# Recognition of an acidic helical surface by a minibinder

The surface covered by the binder on this nuclear transport factor 2 family protein was mostly helical and rich in aspartate and glutamate, with a few hydrophobic side chains among the acids. The binder had 94 residues and three helices.

Target sequence: MTTEDVLDHHLDAFTGQDLDECLADYTDDSVIITNMGTFRGLDEIEDLFAGLFEEFSQDGSTIELDQKEIEGEYAYIVWHGETPDNDYEFCTDTFVVEDGAITQQTFAGKVEPKA

Starting binder: SVERLMEEVRAHAKKLRRQRRKIHQGLKAGAPAEELRRALAEYLRLKAELEEALRRLLGASSSPEVQAVAKMAKSVIHYNGKMAEKVRERLASQ

Modelled complex:
């Protein structure tokens, strides 16, 4: 699978809120580094995505991809969204894809709580 | 102790996650119906064990730390419905 194939699968799994397909893009060695914490391995990554799915499944939630770039093993996205709980005003992720899996990922986002 | 109960919940959650991932891999690989039935039965047994460990923990404490462990366990339990449905659909098509 190419880097773009892995990214596209990952974005589709997130949009469909399919946790197991989303986790299939990672391994126990995967690390997601964010401006709010670091998640290491499948158990912690599962907890991260389960929380995101709970939030984004709420009525009125939106997510929109603004930019997608592929350079070798690197993928980069810019996106924004909104849920009843937060405004996701400007968010980026960078992915490192090796052997068909996301081995490293960063996330940074300007996320404003509502209330 | 409350610490031991939290460790038990974490240990049971780990087993249930591993079994769910095993079933997911089996579904993608086209595993035989009998293999899927056995794997689902084991998954449901592990789920019941986690539910019991969670009940004991919540009966012992309501601290913020316990609530965080409970939230994790509830999330793990929640995905049983999605996995069980996928298996049942495969078995119905056999």
């Amino acid at each position: 699978m190419t880097t773009e194939d892995v990214l596209d699968h990952h974005l589709d799994a997130f949009t469909g809120q399919d946790l197991d397909e989303c986790l299939a893009d990672y391994t126990d060695d995967s690390v997601i580094i964010t401006n709010m914490g670091t998640f290491r391995g499948l158990d912690e990554i599962e907890d991260l995505f389960a929380g995101l799915f709970e939030e984004f499944s709420q009525d009125g939630s939106t997510i929109e991809l603004d930019q997608k770039e592929i350079e070798g093993e690197y993928a980069y996205i810019v996106w924004h969204g909104e849920t009843p709980d937060n405004d996701y005003e400007f968010c980026t992720d960078t992915f490192v894809v090796e052997d068909g899996a996301i081995t490293q990922q960063t996330f940074a986002g300007k996320v404003e709580p509502k209330a | 102790s409350v610490e031991r109960l939290m460790e038990e919940v974490r240990a049971h959650a780990k087993k249930l996650r591993r079994q769910r991932r095993k079933i997911h891999q089996g579904l993608k690989a086209g595993a035989p119906a009998e293999e899927l039935r056995r794997a689902l039965a084991e998954y449901l047994r592990l789920k019941a064990e986690l539910e019991e460990a969670l009940r004991r923990l919540l009966g012992a404490s309501s601290s913020p730390e316990v609530q965080a462990v409970a939230k994790m366990a509830k999330s793990v339990i929640h995905y049983n419905g999605k996995m069980a449905e996928k298996v049942r659909e495969r078995l119905a098509s056999q």

None of these binders was made or assayed, and all structures and outcomes are predictions.

In the starting model, binder helix 1 supplied most of the contacts. Lys14, Arg17 and Arg21 met a cluster formed by target Asp43, Glu46 and Asp47, while Arg20 spanned target Asp20 and Glu46. His24 and Lys28 engaged target Glu21, and Tyr79, in helix 3, rested on target Leu19. Each design was built on and compared with the best so far, the incumbent. Residues belong to the binder unless assigned to the target.

## The contact face of helices 1 and 3

The first design combined Ala33Pro, Arg38Glu and Ser75Phe, and the modelled interaction got weaker. Ser75, in helix 3, had only grazed target Ala50, whereas phenylalanine lay against both it and target Leu19. The other two positions, in helix 2, made no lasting contact, so the contacts left the loss unexplained.

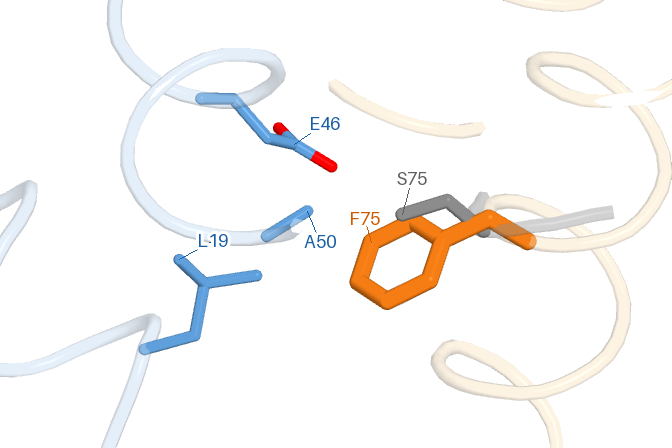
Ser75Phe beside target Leu19, Glu46 and Ala50, with the old side chain gray, the new one orange and target residues blue. Only one of the repeated predictions is pictured each time, with dashes for its possible hydrogen bonds; a bond that most other predictions lack is treated as absent in the text.

Arg17Glu, Tyr79Arg and Lys82Ala together were predicted to be severely damaging. Arg17 had formed salt bridges with target Asp43, Glu46 and Asp47, Tyr79 had covered target Leu19, and Lys82 had brushed target Gln17. The variant could not be placed reliably. Repulsion between Glu17 and the acids was a plausible cause, though not isolated.

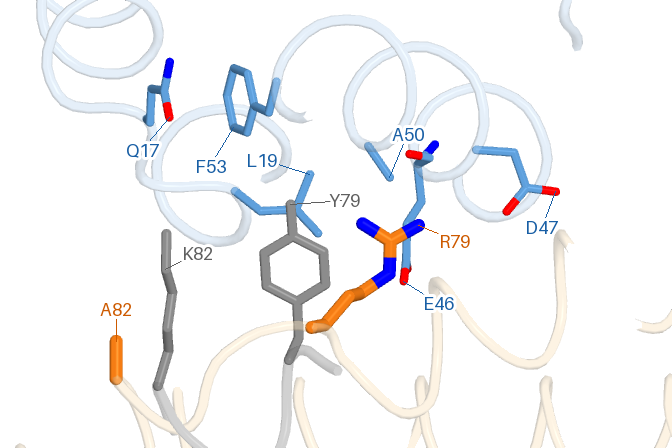
Tyr79Arg and Lys82Ala, overlaid on the incumbent's pose near target Gln17, Leu19 and Ala50.

With Lys14Gly, Arg17Leu and His24Glu, the modelled interaction became much weaker. No dependable pose emerged. The mutations removed the charges that had paired with target Asp43 from positions 14 and 17, and put a carboxylate where histidine had hydrogen-bonded to target Glu21, presumably spoiling the charge match along helix 1.

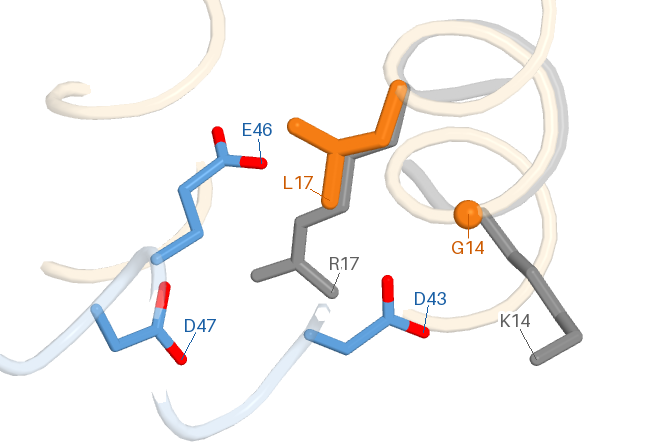
Arg17Leu and Lys14Gly, superimposed on the incumbent's pose beside target Asp43, Glu46 and Asp47.

Ala33Pro with His78Lys was predicted to be advantageous, and this design became the incumbent. Neither position held a steady target contact before or after. Lysine in helix 3 may have added long-range attraction to the acidic surface, but the contacts offered no explanation.

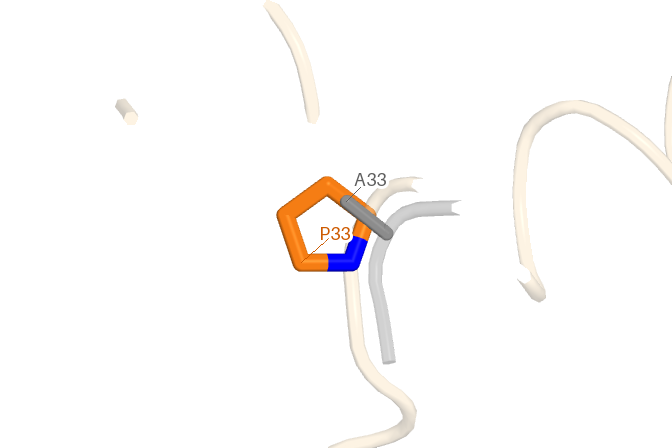
Ala33Pro, with no target residue close enough to draw.

Arg21Tyr, Met72Lys and Lys86Pro greatly weakened the modelled interaction. Arg21 had leaned on target Leu42 and paired with target Asp43 and Glu46. In helix 3, Met72 had skimmed target Asp47 and Lys86 had paired with target Asp18. The variant's placement was uncertain, possibly because these ion pairs were gone or because proline, lacking a backbone amide hydrogen, disturbed the helix.

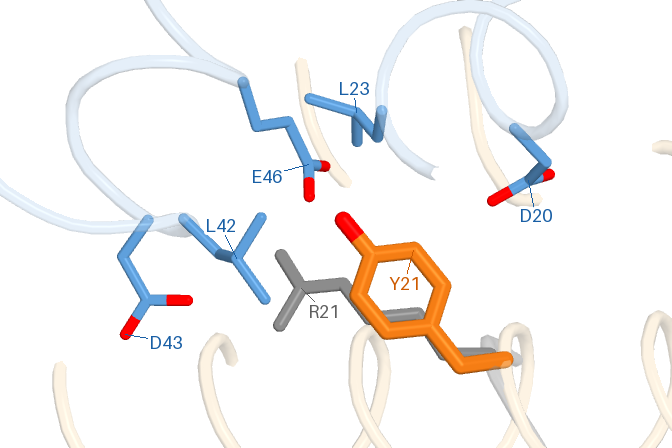
Arg21Tyr, laid onto the incumbent's pose near target Leu42, Asp43 and Glu46.

Arg17Lys, Met72Val and Tyr79Glu were predicted to be tolerated, and the incumbent stayed. Lys17 kept salt bridges to target Asp43 and Asp47 and hydrogen-bonded to the former's backbone, but only rested against target Glu46. Val72 remained marginal, and Glu79 gave up tyrosine's contacts with target Leu19 and Ala50. Elsewhere, Lys14 and Arg21 lost their bridges to target Asp43, and Met83 left target Asp20. Positive charge at position 17 apparently mattered more than the exact pairing.

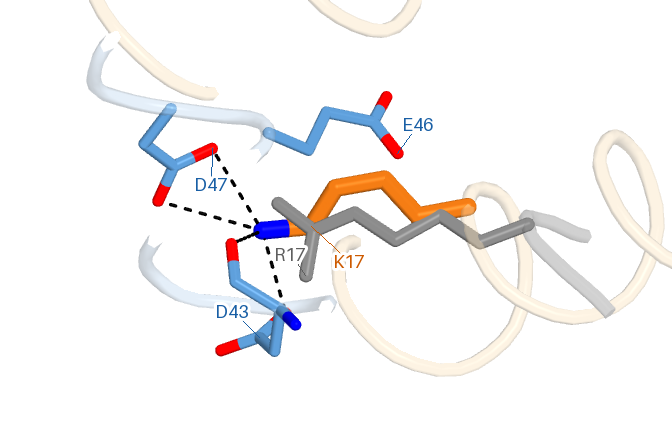
Arg17Lys among target Asp43, Glu46 and Asp47.

## Helix 2 and the acid-facing side of helix 1

Glu42Arg alone made the modelled interaction stronger and was carried forward. Neither side chain at this helix 2 position touched the target steadily, although Arg17 gained a hydrogen bond to the backbone of target Asp43. The charge reversal probably suited the acidic target from a distance.

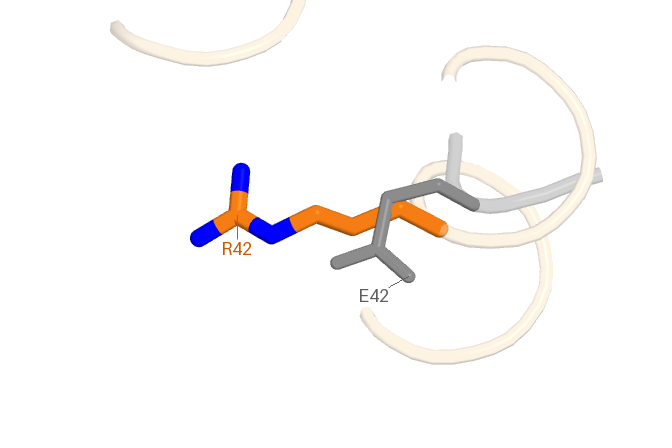
Glu42Arg, with no target residue within drawing range.

His24Arg, also alone, was predicted to be highly damaging. Histidine had sat against target Asp20 and Glu21, hydrogen-bonding to the latter. Arginine lay on target Asp20 and Ala24 and formed a salt bridge with target Glu21, while Lys28 lost its own bridge to that residue and Arg17 lost its backbone hydrogen bond. The compact imidazole seemed to fit this network better than a long cation.

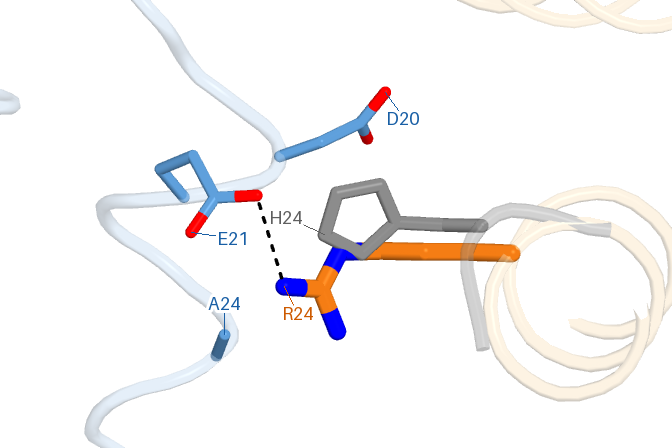
His24Arg beside target Asp20, Glu21 and Ala24.

The modelled interaction got weaker with Ala39Gly and Ala68Arg. These sites, in helices 2 and 3, stayed out of steady contact. Tyr79 reached target Phe53, but Met83 parted from target Asp20 and Arg17 from the backbone of target Asp43, suggesting an indirect effect on how the binder sat.

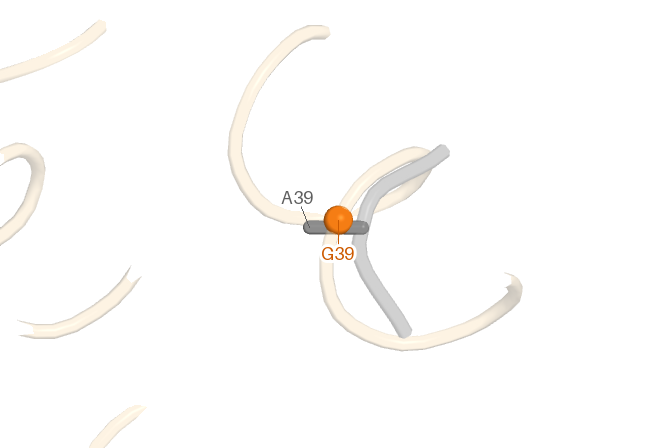
Ala39Gly, with no target residue near enough to show.

Arg20Ala, Arg21Asn and Lys28Arg were predicted to do severe damage. The two original arginines had linked target Asp20, Asp43 and Glu46, and Lys28 had paired with target Glu21. No reliable pose remained. Short, neutral replacements at 20 and 21 seemed a likelier cause than the conservative exchange at 28, though the effects were not separated.

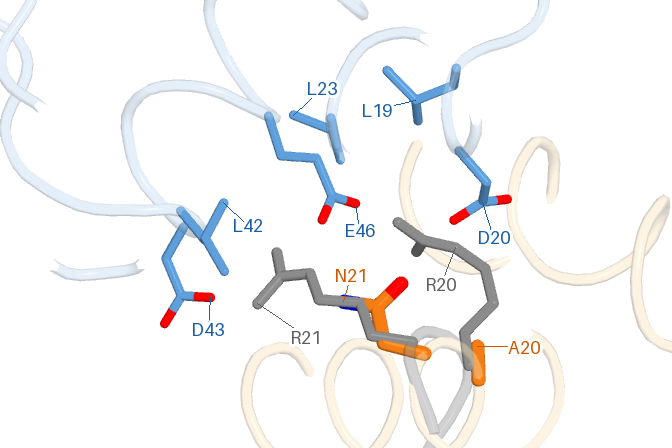
Arg21Asn and Arg20Ala, overlaid on the incumbent's pose near target Asp20, Leu42, Asp43 and Glu46.

Ala39Gly, Tyr43Leu and Glu49Arg strengthened the modelled interaction, and all three entered the incumbent. They lay in helix 2, without persistent target contacts before or after. Another acid-to-arginine exchange fitted the electrostatic interpretation, but altered packing within the binder could also have contributed.

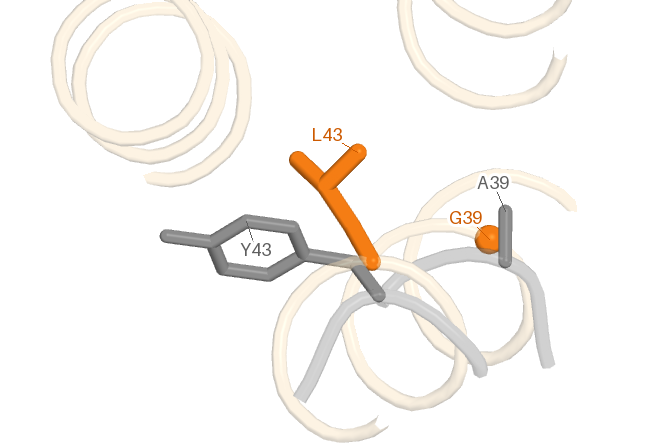
Ala39Gly and Tyr43Leu, with no target residue close enough to appear.

## The flanks of the contact face

A much weaker modelled interaction followed Arg18His, Lys78Leu and Tyr79Lys. Arg18, in helix 1, had paired with target Asp28 and Tyr79 had covered target Leu19, while Lys78 had no steady partner. The variant's position was unresolved. Since glutamate had been tolerated at 79, losing the ring seemed insufficient as an explanation, and the charges removed at 18 and 78 may have mattered.

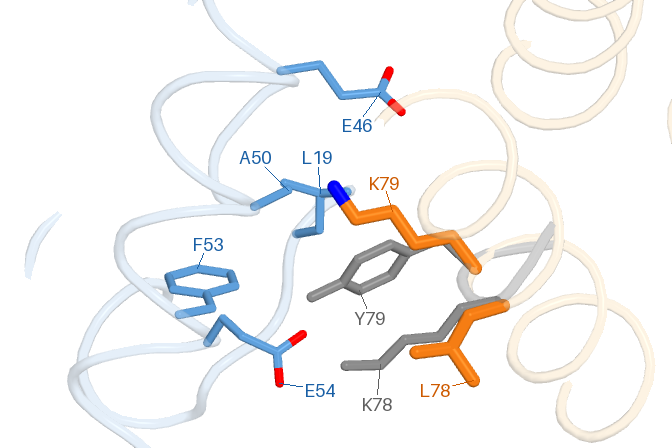
Tyr79Lys and Lys78Leu, placed on the incumbent's pose near target Leu19, Phe53 and Glu54.

His24Arg, now joined by Met72Phe and Ala92Glu, was predicted to be damaging. Arg24 paired with target Glu21 but lacked histidine's packing, and Arg17 no longer lay against target Asp43. In helix 3, Phe72 only grazed target Asp47, as methionine had, and position 92 remained out of contact. The result was consistent with a preference for histidine at 24.

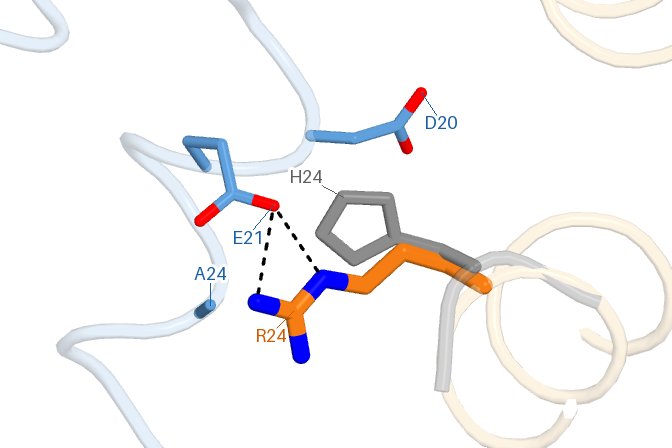
His24Arg with target Asp20, Glu21 and Ala24.

## The periphery of the interface

Arg4Glu left the modelled interaction essentially unchanged and was not kept. Neither residue contacted the target from the start of helix 1, so any benefit of positive charge appeared to depend on location.

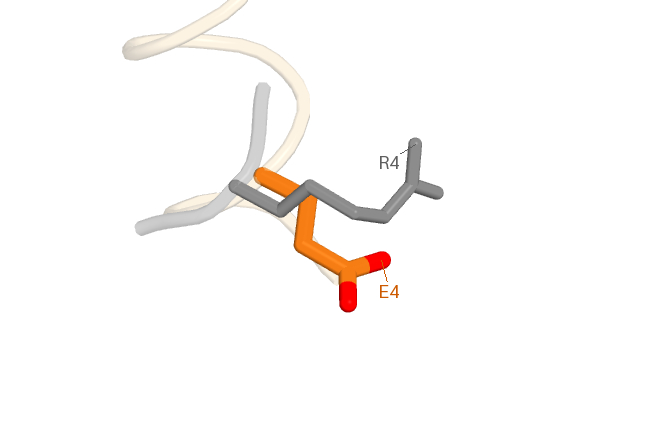
Arg4Glu, with no target residue in drawing range.

Ser93Ala was predicted to be tolerated, leaving the incumbent in place. The hydroxyl it removed, at the end of helix 3, had no target partner, and alanine found none.

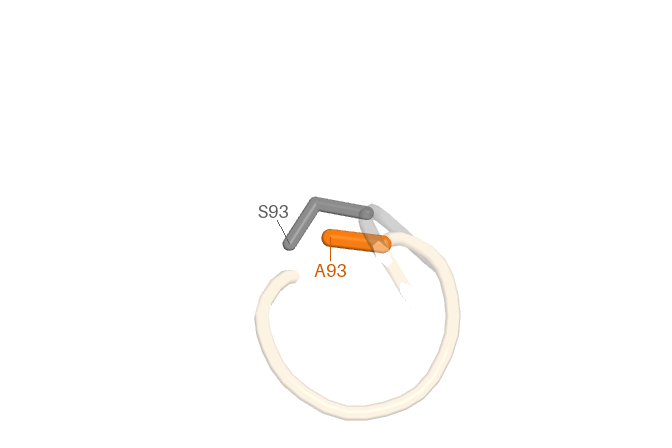
Ser93Ala, with no target residue nearby to draw.

When Ala68Arg, Asn80Ser and Ser93Ala were combined, the modelled interaction got stronger, giving a new incumbent. None of these helix 3 positions had steady target contacts in either design. Ser93Ala had been neutral alone and Ala68Arg had appeared in a weaker design, so Asn80Ser or the changed context may have mattered.

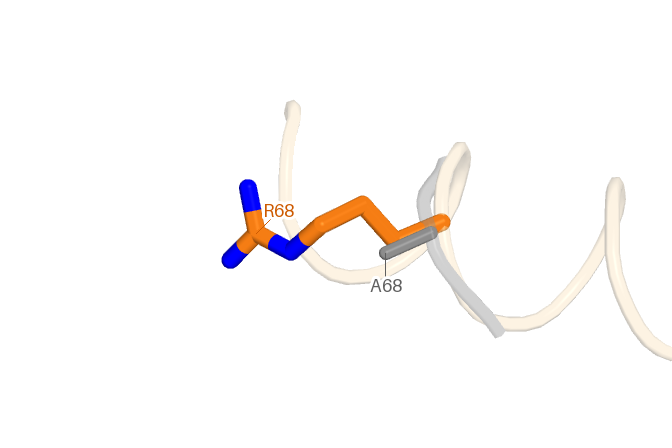
Ala68Arg, with no target residue close enough to include.

The reversion Pro33Ala made no appreciable predicted difference and was not adopted. Neither residue engaged the target from helix 2. This suggested that His78Lys had supplied the earlier gain, although the background had since changed.

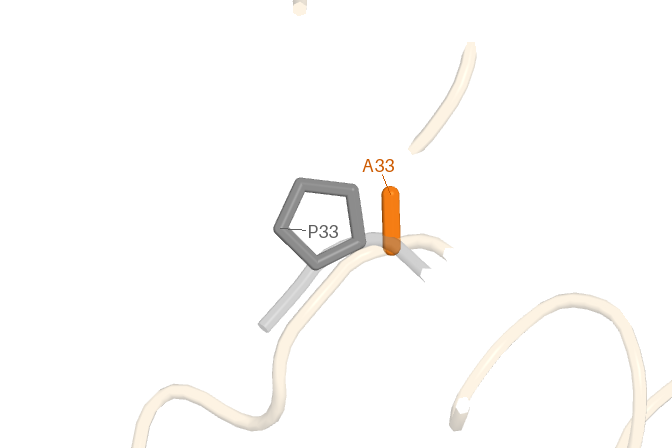
Pro33Ala, with no target residue near enough to draw.

## Around target Leu19 and Asp20

Tyr79Trp was predicted to be tolerated, and tyrosine was retained. The larger indole kept the contact with target Leu19 and extended to target Phe53. As with the glutamate variant, the extent of hydrophobic contact here seemed to count for little.

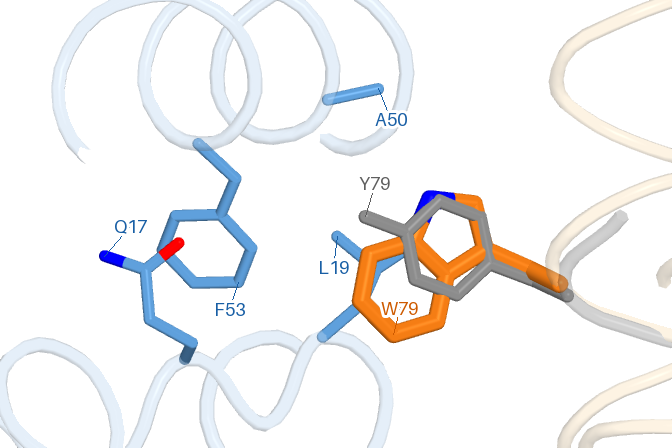
Tyr79Trp near target Gln17, Leu19, Ala50 and Phe53.

Arg20Lys, Lys28Phe and Ser75Ala made the modelled interaction weaker. Lys20 preserved the bridges to target Asp20 and Glu46, and Ala75, like serine, scarcely reached target Ala50. Phe28, however, lost both packing and ion pairing with target Glu21, and Arg17 lost its backbone hydrogen bond. Removing the charge at 28 was the likeliest cause, though it was never tried alone.

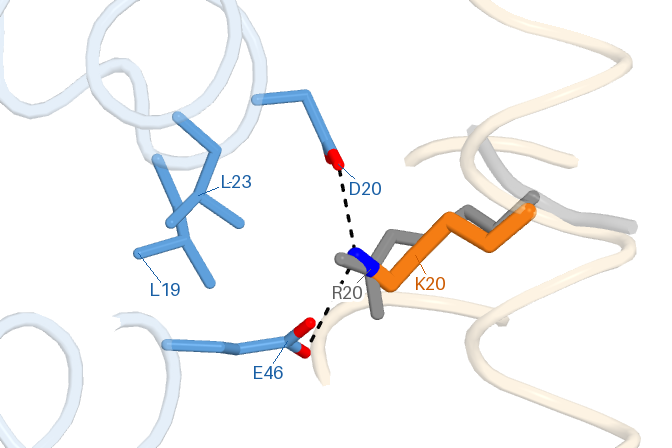
Arg20Lys beside target Leu19, Asp20, Leu23 and Glu46.

## The interface as a whole

The best design was the incumbent established by Ala68Arg, Asn80Ser and Ser93Ala, which also carried Ala33Pro, Ala39Gly, Glu42Arg, Tyr43Leu, Glu49Arg and His78Lys. Its interface was predicted with confidence, and its modelled interaction was far stronger than that of the starting binder, although no mutated residue contacted the target steadily.

Final binder: SVERLMEEVRAHAKKLRRQRRKIHQGLKAGAPPEELRRGLARLLRLKARLEEALRRLLGASSSPEVQRVAKMAKSVIKYSGKMAEKVRERLAAQ

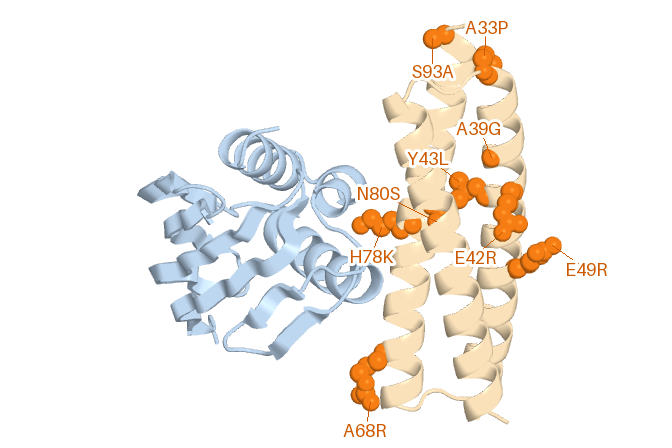
The final complex, with the target pale blue, the binder pale orange and side chains that differ from the start as orange spheres.

The predictions favor a row of long, basic side chains on helix 1: Lys14, Arg17 and Arg21 against the cluster of target Asp43, Glu46 and Asp47, Arg20 between target Asp20 and Glu46, and Lys28 against target Glu21. Arg21 also rests on target Leu42 and hydrogen-bonds to its backbone. Lysine appears acceptable at 17, while position 24 favors histidine. Helix 3 completes the modelled interface, with Lys71 and Lys86 pairing with target Glu54 and Asp18, Met83 lying on target Asp20, and a fairly permissive position 79 over target Leu19.

Outside this face, every predicted gain included added positive charge in helix 2 or 3, though only Glu42Arg was isolated and added charge did not always help. The predictions disfavor acidic or neutral replacements in the basic row, arginine at 24 and, less certainly, proline within helix 3.